# Mutations in a nanobody designed against PqqD

The target is the pyrroloquinoline quinone biosynthesis peptide chaperone PqqD from Acidobacteriota.

Target sequence: MVRARVAELTDASVPKFAAGCRWGGPTEAPVVLFPEGAIRVEGTGRVILELCDGHFSLAEIVQKLETQFILAPKGKISADVRTFLEQLHAKRIVDY

Starting nanobody, numbered sequentially: EVQLVESGGGLVQAGGSLRLSCVASGITSPFFQLAWYRQPPGNERDWVATILGSLGSPADSVKGRFTVSRDNAKNTLYLQMNSLEPEDTATYYCWDVIFDIWGQGTLVTVSS

A model of the two together, with the target as the first chain:
Amino acid sequence: MVRARVAELTDASVPKFAAGCRWGGPTEAPVVLFPEGAIRVEGTGRVILELCDGHFSLAEIVQKLETQFILAPKGKISADVRTFLEQLHAKRIVDY
Amino acid sequence: EVQLVESGGGLVQAGGSLRLSCVASGITSPFFQLAWYRQPPGNERDWVATILGSLGSPADSVKGRFTVSRDNAKNTLYLQMNSLEPEDTATYYCWDVIFDIWGQGTLVTVSS
Repeated sequence: MVRARVAELTDASVPKFAAGCRWGGPTEAPVVLFPEGAIRVEGTGRVILELCDGHFSLAEIVQKLETQFILAPKGKISADVRTFLEQLHAKRIVDY
Repeated sequence: EVQLVESGGGLVQAGGSLRLSCVASGITSPFFQLAWYRQPPGNERDWVATILGSLGSPADSVKGRFTVSRDNAKNTLYLQMNSLEPEDTATYYCWDVIFDIWGQGTLVTVSS
């Protein structure tokens, strides 16, 4: 099986749901639907994925989260968001 | 292989505090997304809190009383529960969002 090369996530990247992925489930308990199943998305993960609609760069997503987590060490929010999106990209849930 | 093991549950009087732990094994990333859920007797599992990296997000129902945190060196997720009430009685579960894996749970009983 040929493995795809890992796309590099940059501040200018504009993440969006991958083909075949979308929001589902009830409003108070949302899931992301993908071909192999569904994952529950709550809290900070939900905030990030609501911004993965193809309209916000990574830099913009990080900036919005910085207003919510004002005590986080410099650079920590960016690192956490990148790790989260890279993990979902590996599962083919997010493209960028 | 990812495994989650919860601990720290027990019997506590109303107004008391407990700290739950969830030890994750088989995880290689320190920014893994984990969550706490709870299942009261005879009821469905309810979301309690999520942590993404160091960014904790408690549910509104426990905001101000419960704090989620992690120690990445120990691959351990914590739930600090203060001002406990009988309504907090439940089995508390650690859940891995990405791998859709649940721990076995730890029982918290809050007596009046």

All structures and effects on binding described here come from computation rather than laboratory measurement.

## Proline in place of Gly56

Versus the starting design, proline in place of Gly56 is predicted to bind better, and this variant becomes the parent. The starting design has no reliable docked structure, whereas Pro56 in CDR2 rests against the target's Phe69. Proline may help by stiffening the loop and offering a nonpolar surface.

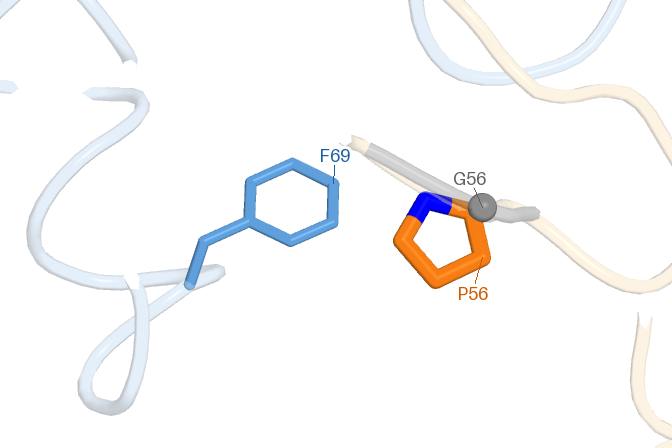
Proline in place of Gly56 beside target Phe69, with the old residue gray, the new orange and the target blue. Dashes in these pictures mark polar contacts in a single prediction; a bond that most other predictions lack is treated as absent in the text.

## Glutamine in place of Ser54

Carrying glutamine in place of Ser54, the nanobody is probably a far weaker binder than the parent, which is retained. Ser54 in CDR2 hydrogen-bonds to the target's Asp80 through both backbone and side chain. The variant cannot be placed reliably, perhaps because a longer side chain disturbs this close pairing.

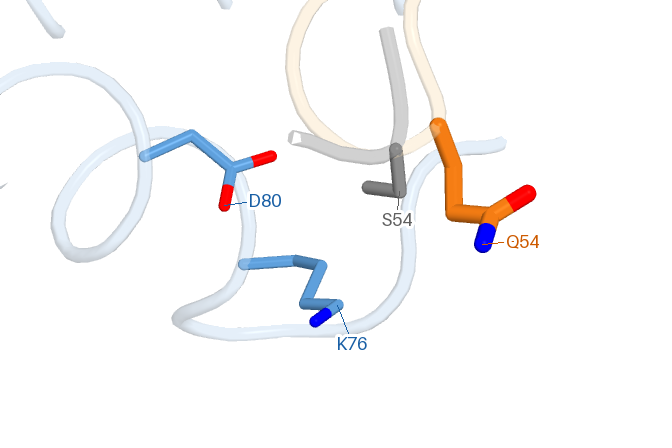
Glutamine in place of Ser54, with target Lys76 and Asp80.

## Glutamate in place of Gly53

Under glutamate in place of Gly53, predicted affinity falls sharply, and the parent stays. Gly53 in CDR2 only grazes the target's Asp80, and the variant has no dependable binding geometry. Crowding and repulsion between the acids are plausible causes.

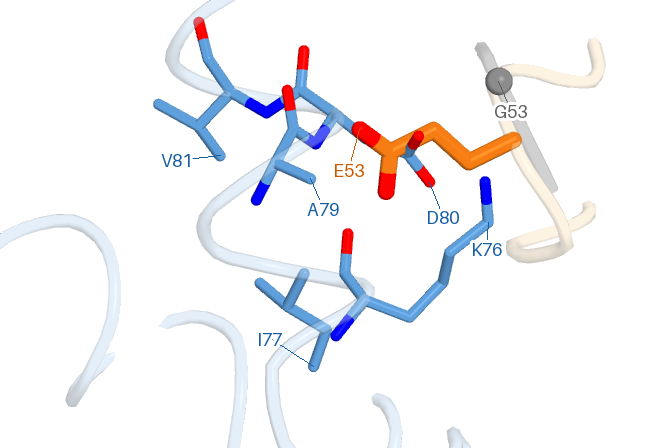
Glutamate in place of Gly53, overlaid on the parent's pose near target Lys76, Ile77 and Asp80.

## Valine in place of Ile98

Versus the parent, valine in place of Ile98 is predicted to bind about equally well and is not adopted. Both CDR3 residues lie against the target's Gln87. Valine adds a backbone hydrogen bond to target Lys91, without evident benefit.

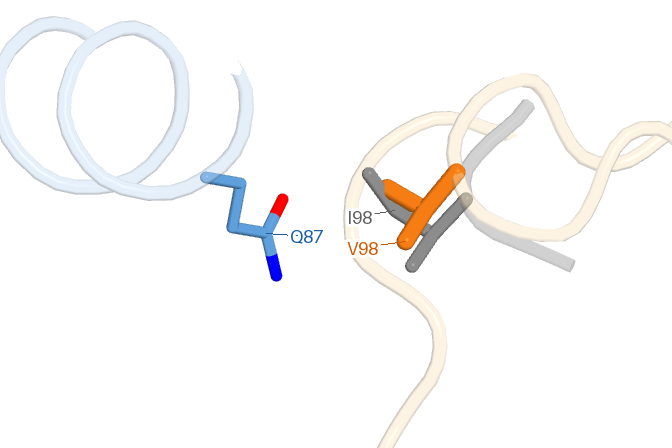
Valine in place of Ile98, with target Gln87.

## Isoleucine in place of Phe32

Carrying isoleucine in place of Phe32, the nanobody is probably a stronger binder and becomes the parent. This CDR1 position keeps its contacts with Asp80, Thr83 and Phe84 on a target helix and now reaches Gln87. The binder's Gln33 also gains a hydrogen bond to the backbone of target Gly45, suggesting that the smaller, branched residue seats the loop better.

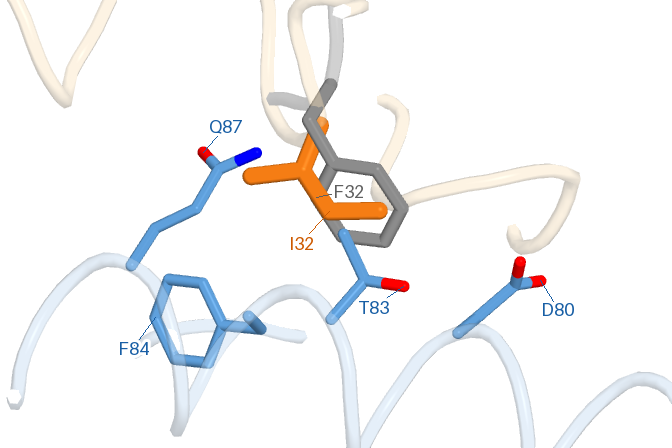
Isoleucine in place of Phe32, with target Asp80, Thr83, Phe84 and Gln87.

## Leucine in place of Phe31 and Val97

Under leucine in place of both Phe31 and Val97, predicted affinity goes up, and both mutations are carried forward. Position 31 in CDR1 makes no lasting target contact with either residue. Position 97 in CDR3 stays against the target's Ile39, while the binder's Ile98 gains packing against target Lys91. Leu97 may fill the nonpolar site better, but neither mutation is tested alone.

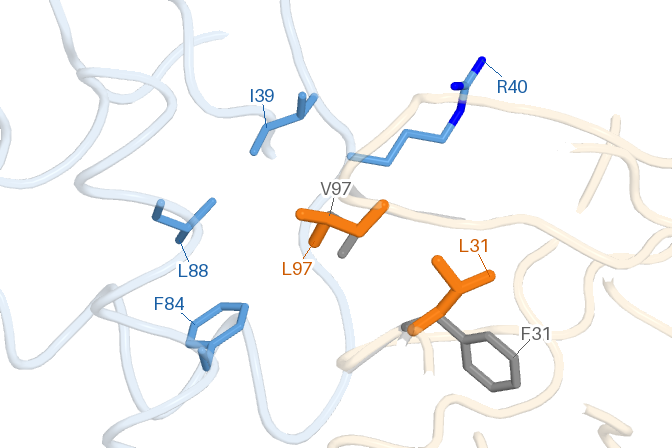
Leucine in place of Phe31 and Val97, with target Ile39, Arg40, Phe84 and Leu88.

## Threonine in place of Ile32, valine in place of Pro56

Versus the parent, threonine in place of Ile32 with valine in place of Pro56 is predicted to bind far worse, and both are discarded. Thr32 hydrogen-bonds to the target's Gln87 but gives up packing on Asp80. Val56, like proline in this parent, only brushes target Thr44 and Phe69. Reduced nonpolar contact or a looser CDR2 could be responsible.

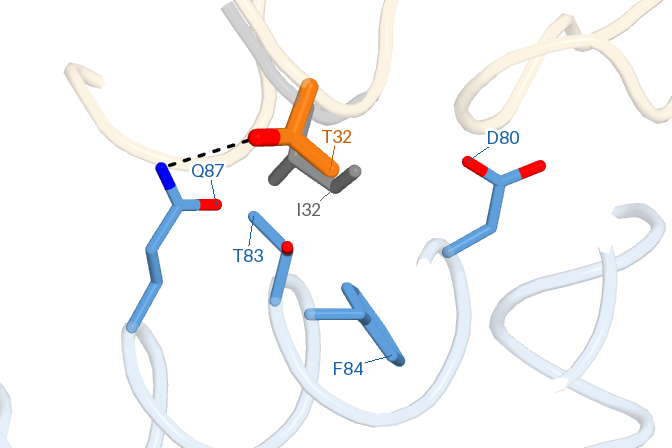
Threonine in place of Ile32, with target Asp80, Thr83, Phe84 and Gln87.

## Leucine in place of Ile32, valine in place of Ile98

Carrying leucine in place of Ile32 and valine in place of Ile98, the nanobody is probably a much weaker binder, so the parent stands. Leu32 loses the target's Asp80. Val98 keeps the backbone hydrogen bond to target Lys91 but no longer packs against it or Gln87, although the binder's Pro56 settles onto target Phe69. Valine's earlier neutrality casts suspicion on leucine, though that result comes from a different parent.

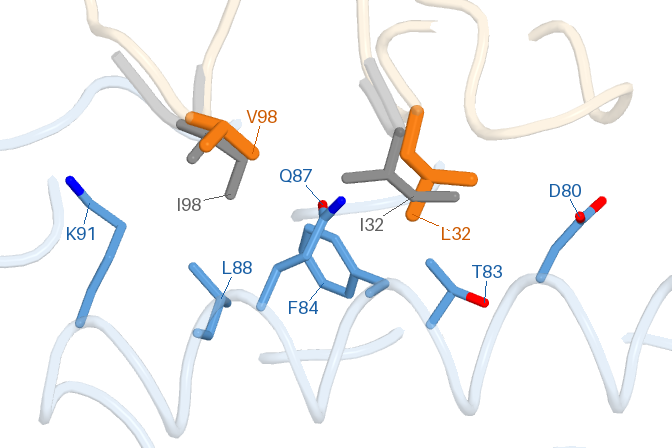
Leucine in place of Ile32 and valine in place of Ile98, with target Asp80, Phe84, Gln87 and Lys91.

## Threonine in place of Ile98, glutamate in place of Asp100

Under threonine in place of Ile98 and glutamate in place of Asp100, predicted affinity holds roughly steady, and the parent is kept. Thr98 trades packing on the target's Lys91 for a hydrogen bond to Gln87. In CDR3, Asp100 only skims target Ala38, whereas Glu100 reaches Ile39 and forms a salt bridge with Lys91. The binder's Pro30 and Leu97 add backbone hydrogen bonds to Gln87 and Lys91, respectively. The cost of displacing water may cancel these polar gains.

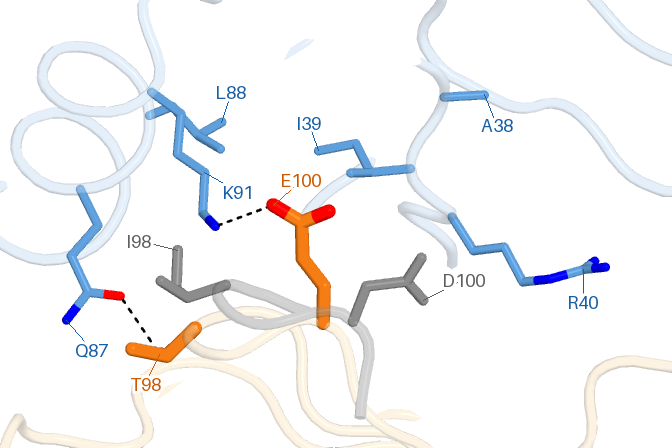
Threonine in place of Ile98 and glutamate in place of Asp100, with target Ile39, Gln87 and Lys91.

## Lysine in place of Ile32, histidine in place of Leu55

Versus the parent, lysine in place of Ile32 with histidine in place of Leu55 is predicted to bind much worse and is dropped. In the parent, Ile32 lies on the target's Phe84 helix, and Leu55 in CDR2 nestles among target Thr44, Phe69 and Ile77. No credible complex emerges, perhaps because polar groups suit one or both sites poorly.

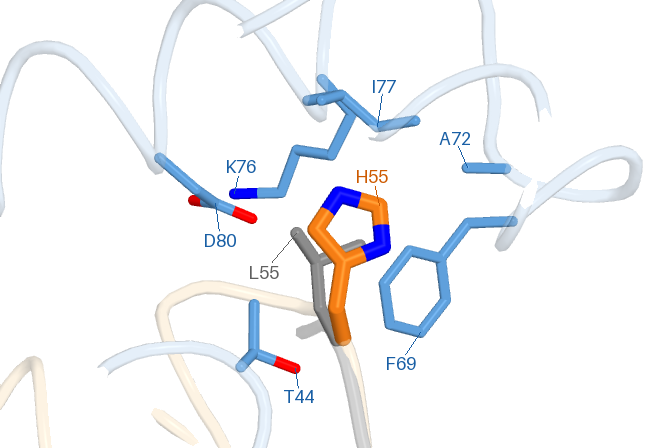
Histidine in place of Leu55, overlaid on the parent's pose near target Thr44, Phe69 and Ile77.

## Phenylalanine in place of Ile32, glycine in place of Pro56

Carrying phenylalanine in place of Ile32 and glycine in place of Pro56, the nanobody is probably a far weaker binder, and the parent remains. Phe32 touches the same target residues as isoleucine, and Gly56 loses only a faint contact with target Thr44. These contacts do not explain the drop, but it agrees with the earlier gains from the opposite mutations.

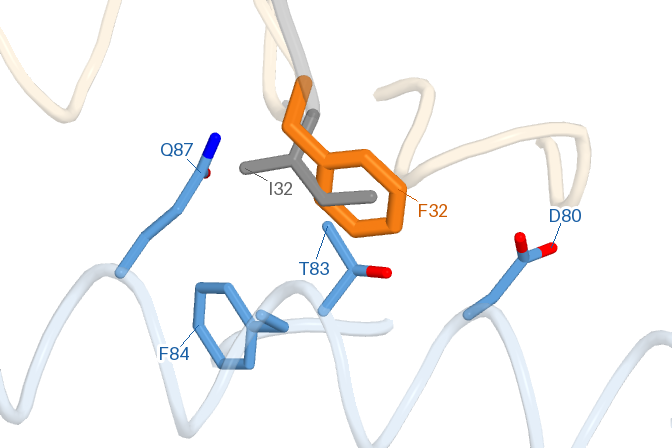
Phenylalanine in place of Ile32, with target Asp80, Thr83, Phe84 and Gln87.

## Glutamine in place of Leu52

Under glutamine in place of Leu52, predicted affinity drops steeply, and the mutation is rejected. Leu52 in CDR2 packs against the target's Thr44, Ile48, Asp80 and Phe84. Glutamine loses Asp80 and brings an amide into largely hydrophobic surroundings, where burial is probably costly.

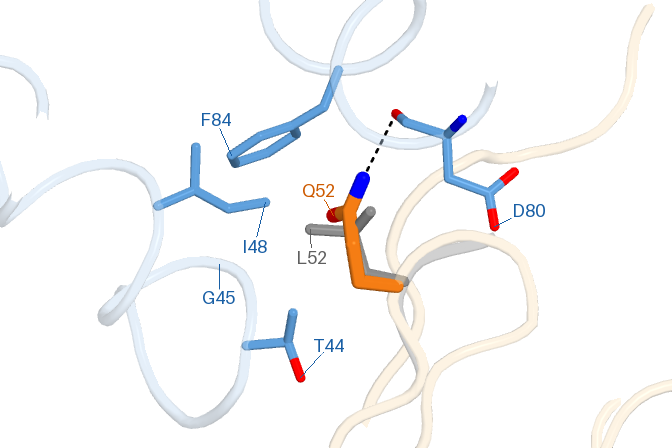
Glutamine in place of Leu52, with target Thr44, Ile48, Asp80 and Phe84.

## Alanine in place of Leu97

Versus the parent, alanine in place of Leu97 is predicted to bind worse, so leucine stays. Alanine scarcely reaches Ile39 on the target's strand, and the binder's Ile98 stops packing against target Lys91. The site appears to need more nonpolar bulk.

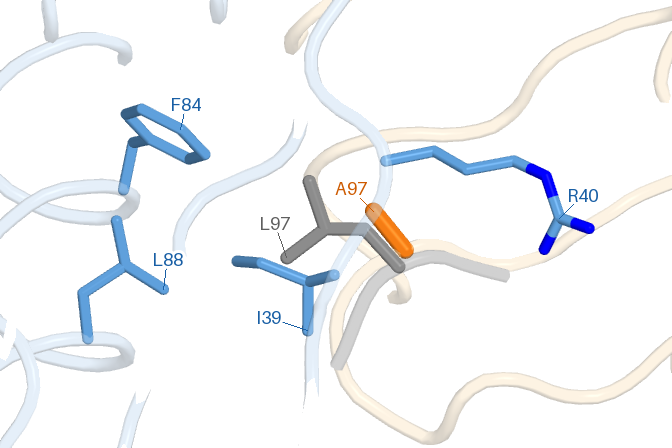
Alanine in place of Leu97, with target Ile39, Arg40, Phe84 and Leu88.

## Valine in place of Ile32, lysine in place of Ser54

Carrying valine in place of Ile32 and lysine in place of Ser54, the nanobody is probably a weaker binder, and neither mutation is kept. Val32 falls short of the target's Asp80. Lys54 preserves the backbone hydrogen bond to Asp80 but lies against target Lys76, where like charges may repel. New contacts from binder Pro30 to target Gln87 and binder Gln33 to target Phe84 apparently do not compensate.

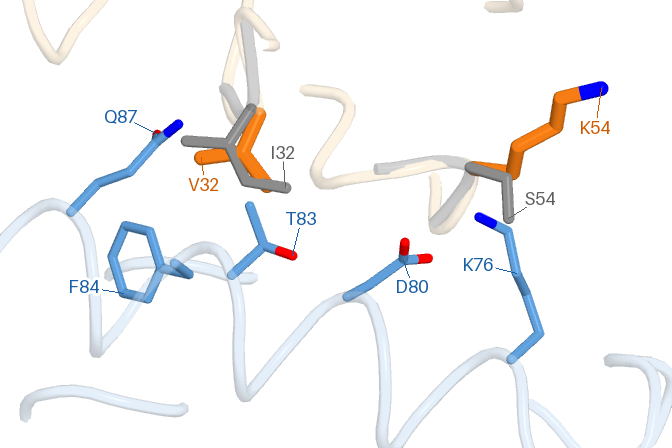
Valine in place of Ile32 and lysine in place of Ser54, with target Lys76, Asp80 and Phe84.

## Asparagine in place of Gln33, methionine in place of Leu97

Under asparagine in place of Gln33 and methionine in place of Leu97, predicted affinity rises, giving a new parent. Asn33 in CDR1 packs against the target's Phe84, which glutamine only grazes, and Met97 spans target Ile39 and Phe84. The binder's Trp95 gains contact with Ile39, its Ile98 shifts its packing from Lys91 to Leu88, and its Pro30 backbone hydrogen-bonds to Gln87. Fuller coverage of this hydrophobic patch is a likely explanation, though the mutations cannot be credited separately.

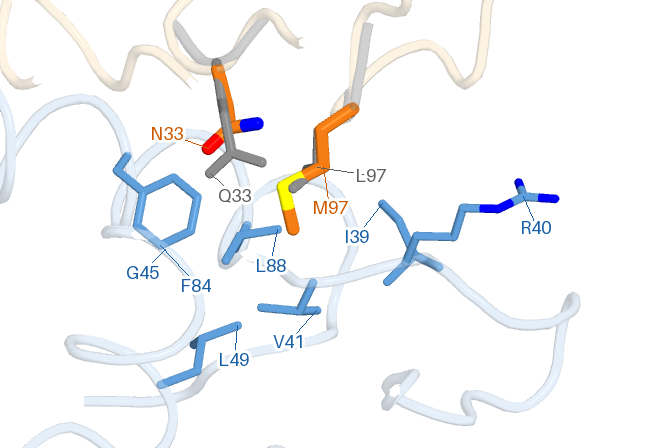
Asparagine in place of Gln33 and methionine in place of Leu97, with target Ile39, Phe84 and Leu88.

## Histidine in place of Thr50

Versus the parent, histidine in place of Thr50 is predicted to bind far worse and is set aside. Thr50 in CDR2 hardly meets the target's Glu42, whereas histidine presses against Glu42, Gly43 and Thr44 and hydrogen-bonds to the Thr44 backbone. The binder's Tyr37 gains a hydrogen bond to Glu42, but its Ser57 loses its bonds to Thr44, and its Trp95 leaves target Ile39. The ring seems to displace more valuable interactions than it creates.

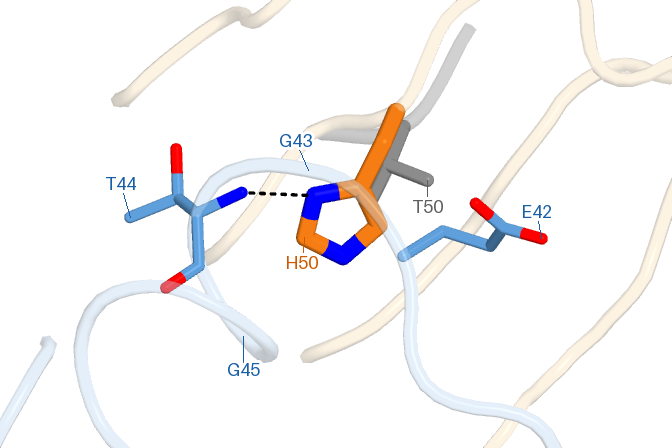
Histidine in place of Thr50, with target Glu42, Gly43, Thr44 and Gly45.

## The resulting design and what PqqD favors

The best design carries Leu31, Ile32, Asn33, Pro56 and Met97. It is predicted to bind far better than the starting nanobody, with a confidently modelled interface.

Final sequence: EVQLVESGGGLVQAGGSLRLSCVASGITSPLINLAWYRQPPGNERDWVATILGSLPSPADSVKGRFTVSRDNAKNTLYLQMNSLEPEDTATYYCWDMIFDIWGQGTLVTVSS

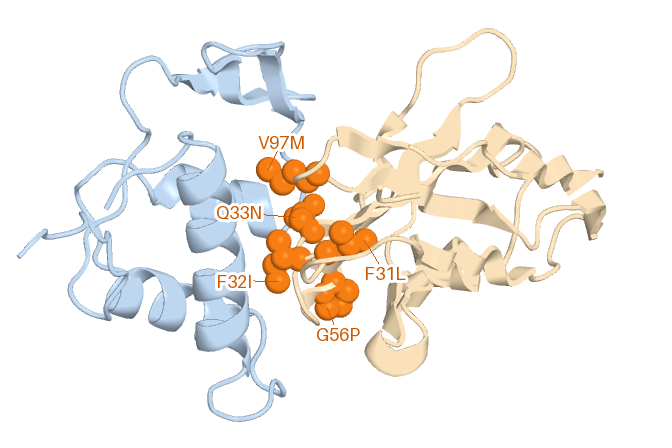
The final complex, with the target pale blue, the binder pale orange and side chains that differ from the start as orange spheres.

The predictions favor well-fitted nonpolar side chains around the target's Phe84. On the binder, this means isoleucine at 32, leucine at 52 and a large aliphatic residue at 97 that reaches target Ile39, with methionine paired with Asn33 faring best. The binder's Leu55 covers target Phe69 and Ile77, and proline is preferred to glycine at 56. Position 98, beside target Gln87, appears more tolerant.

In the model, the binder's Ser54 and Ser57 hydrogen-bond to target Asp80 and Thr44, respectively. Its Tyr37, Trp95 and Trp102 lie against target Arg40, and its Trp47 against Glu42 and Gly43.

The predictions argue against enlarging binder Thr50, Gly53 or Ser54, putting an acid beside target Asp80, making position 52 polar or shrinking position 97. Extra hydrogen bonds and salt bridges bring no assured gain in predicted affinity, particularly when existing packing is lost.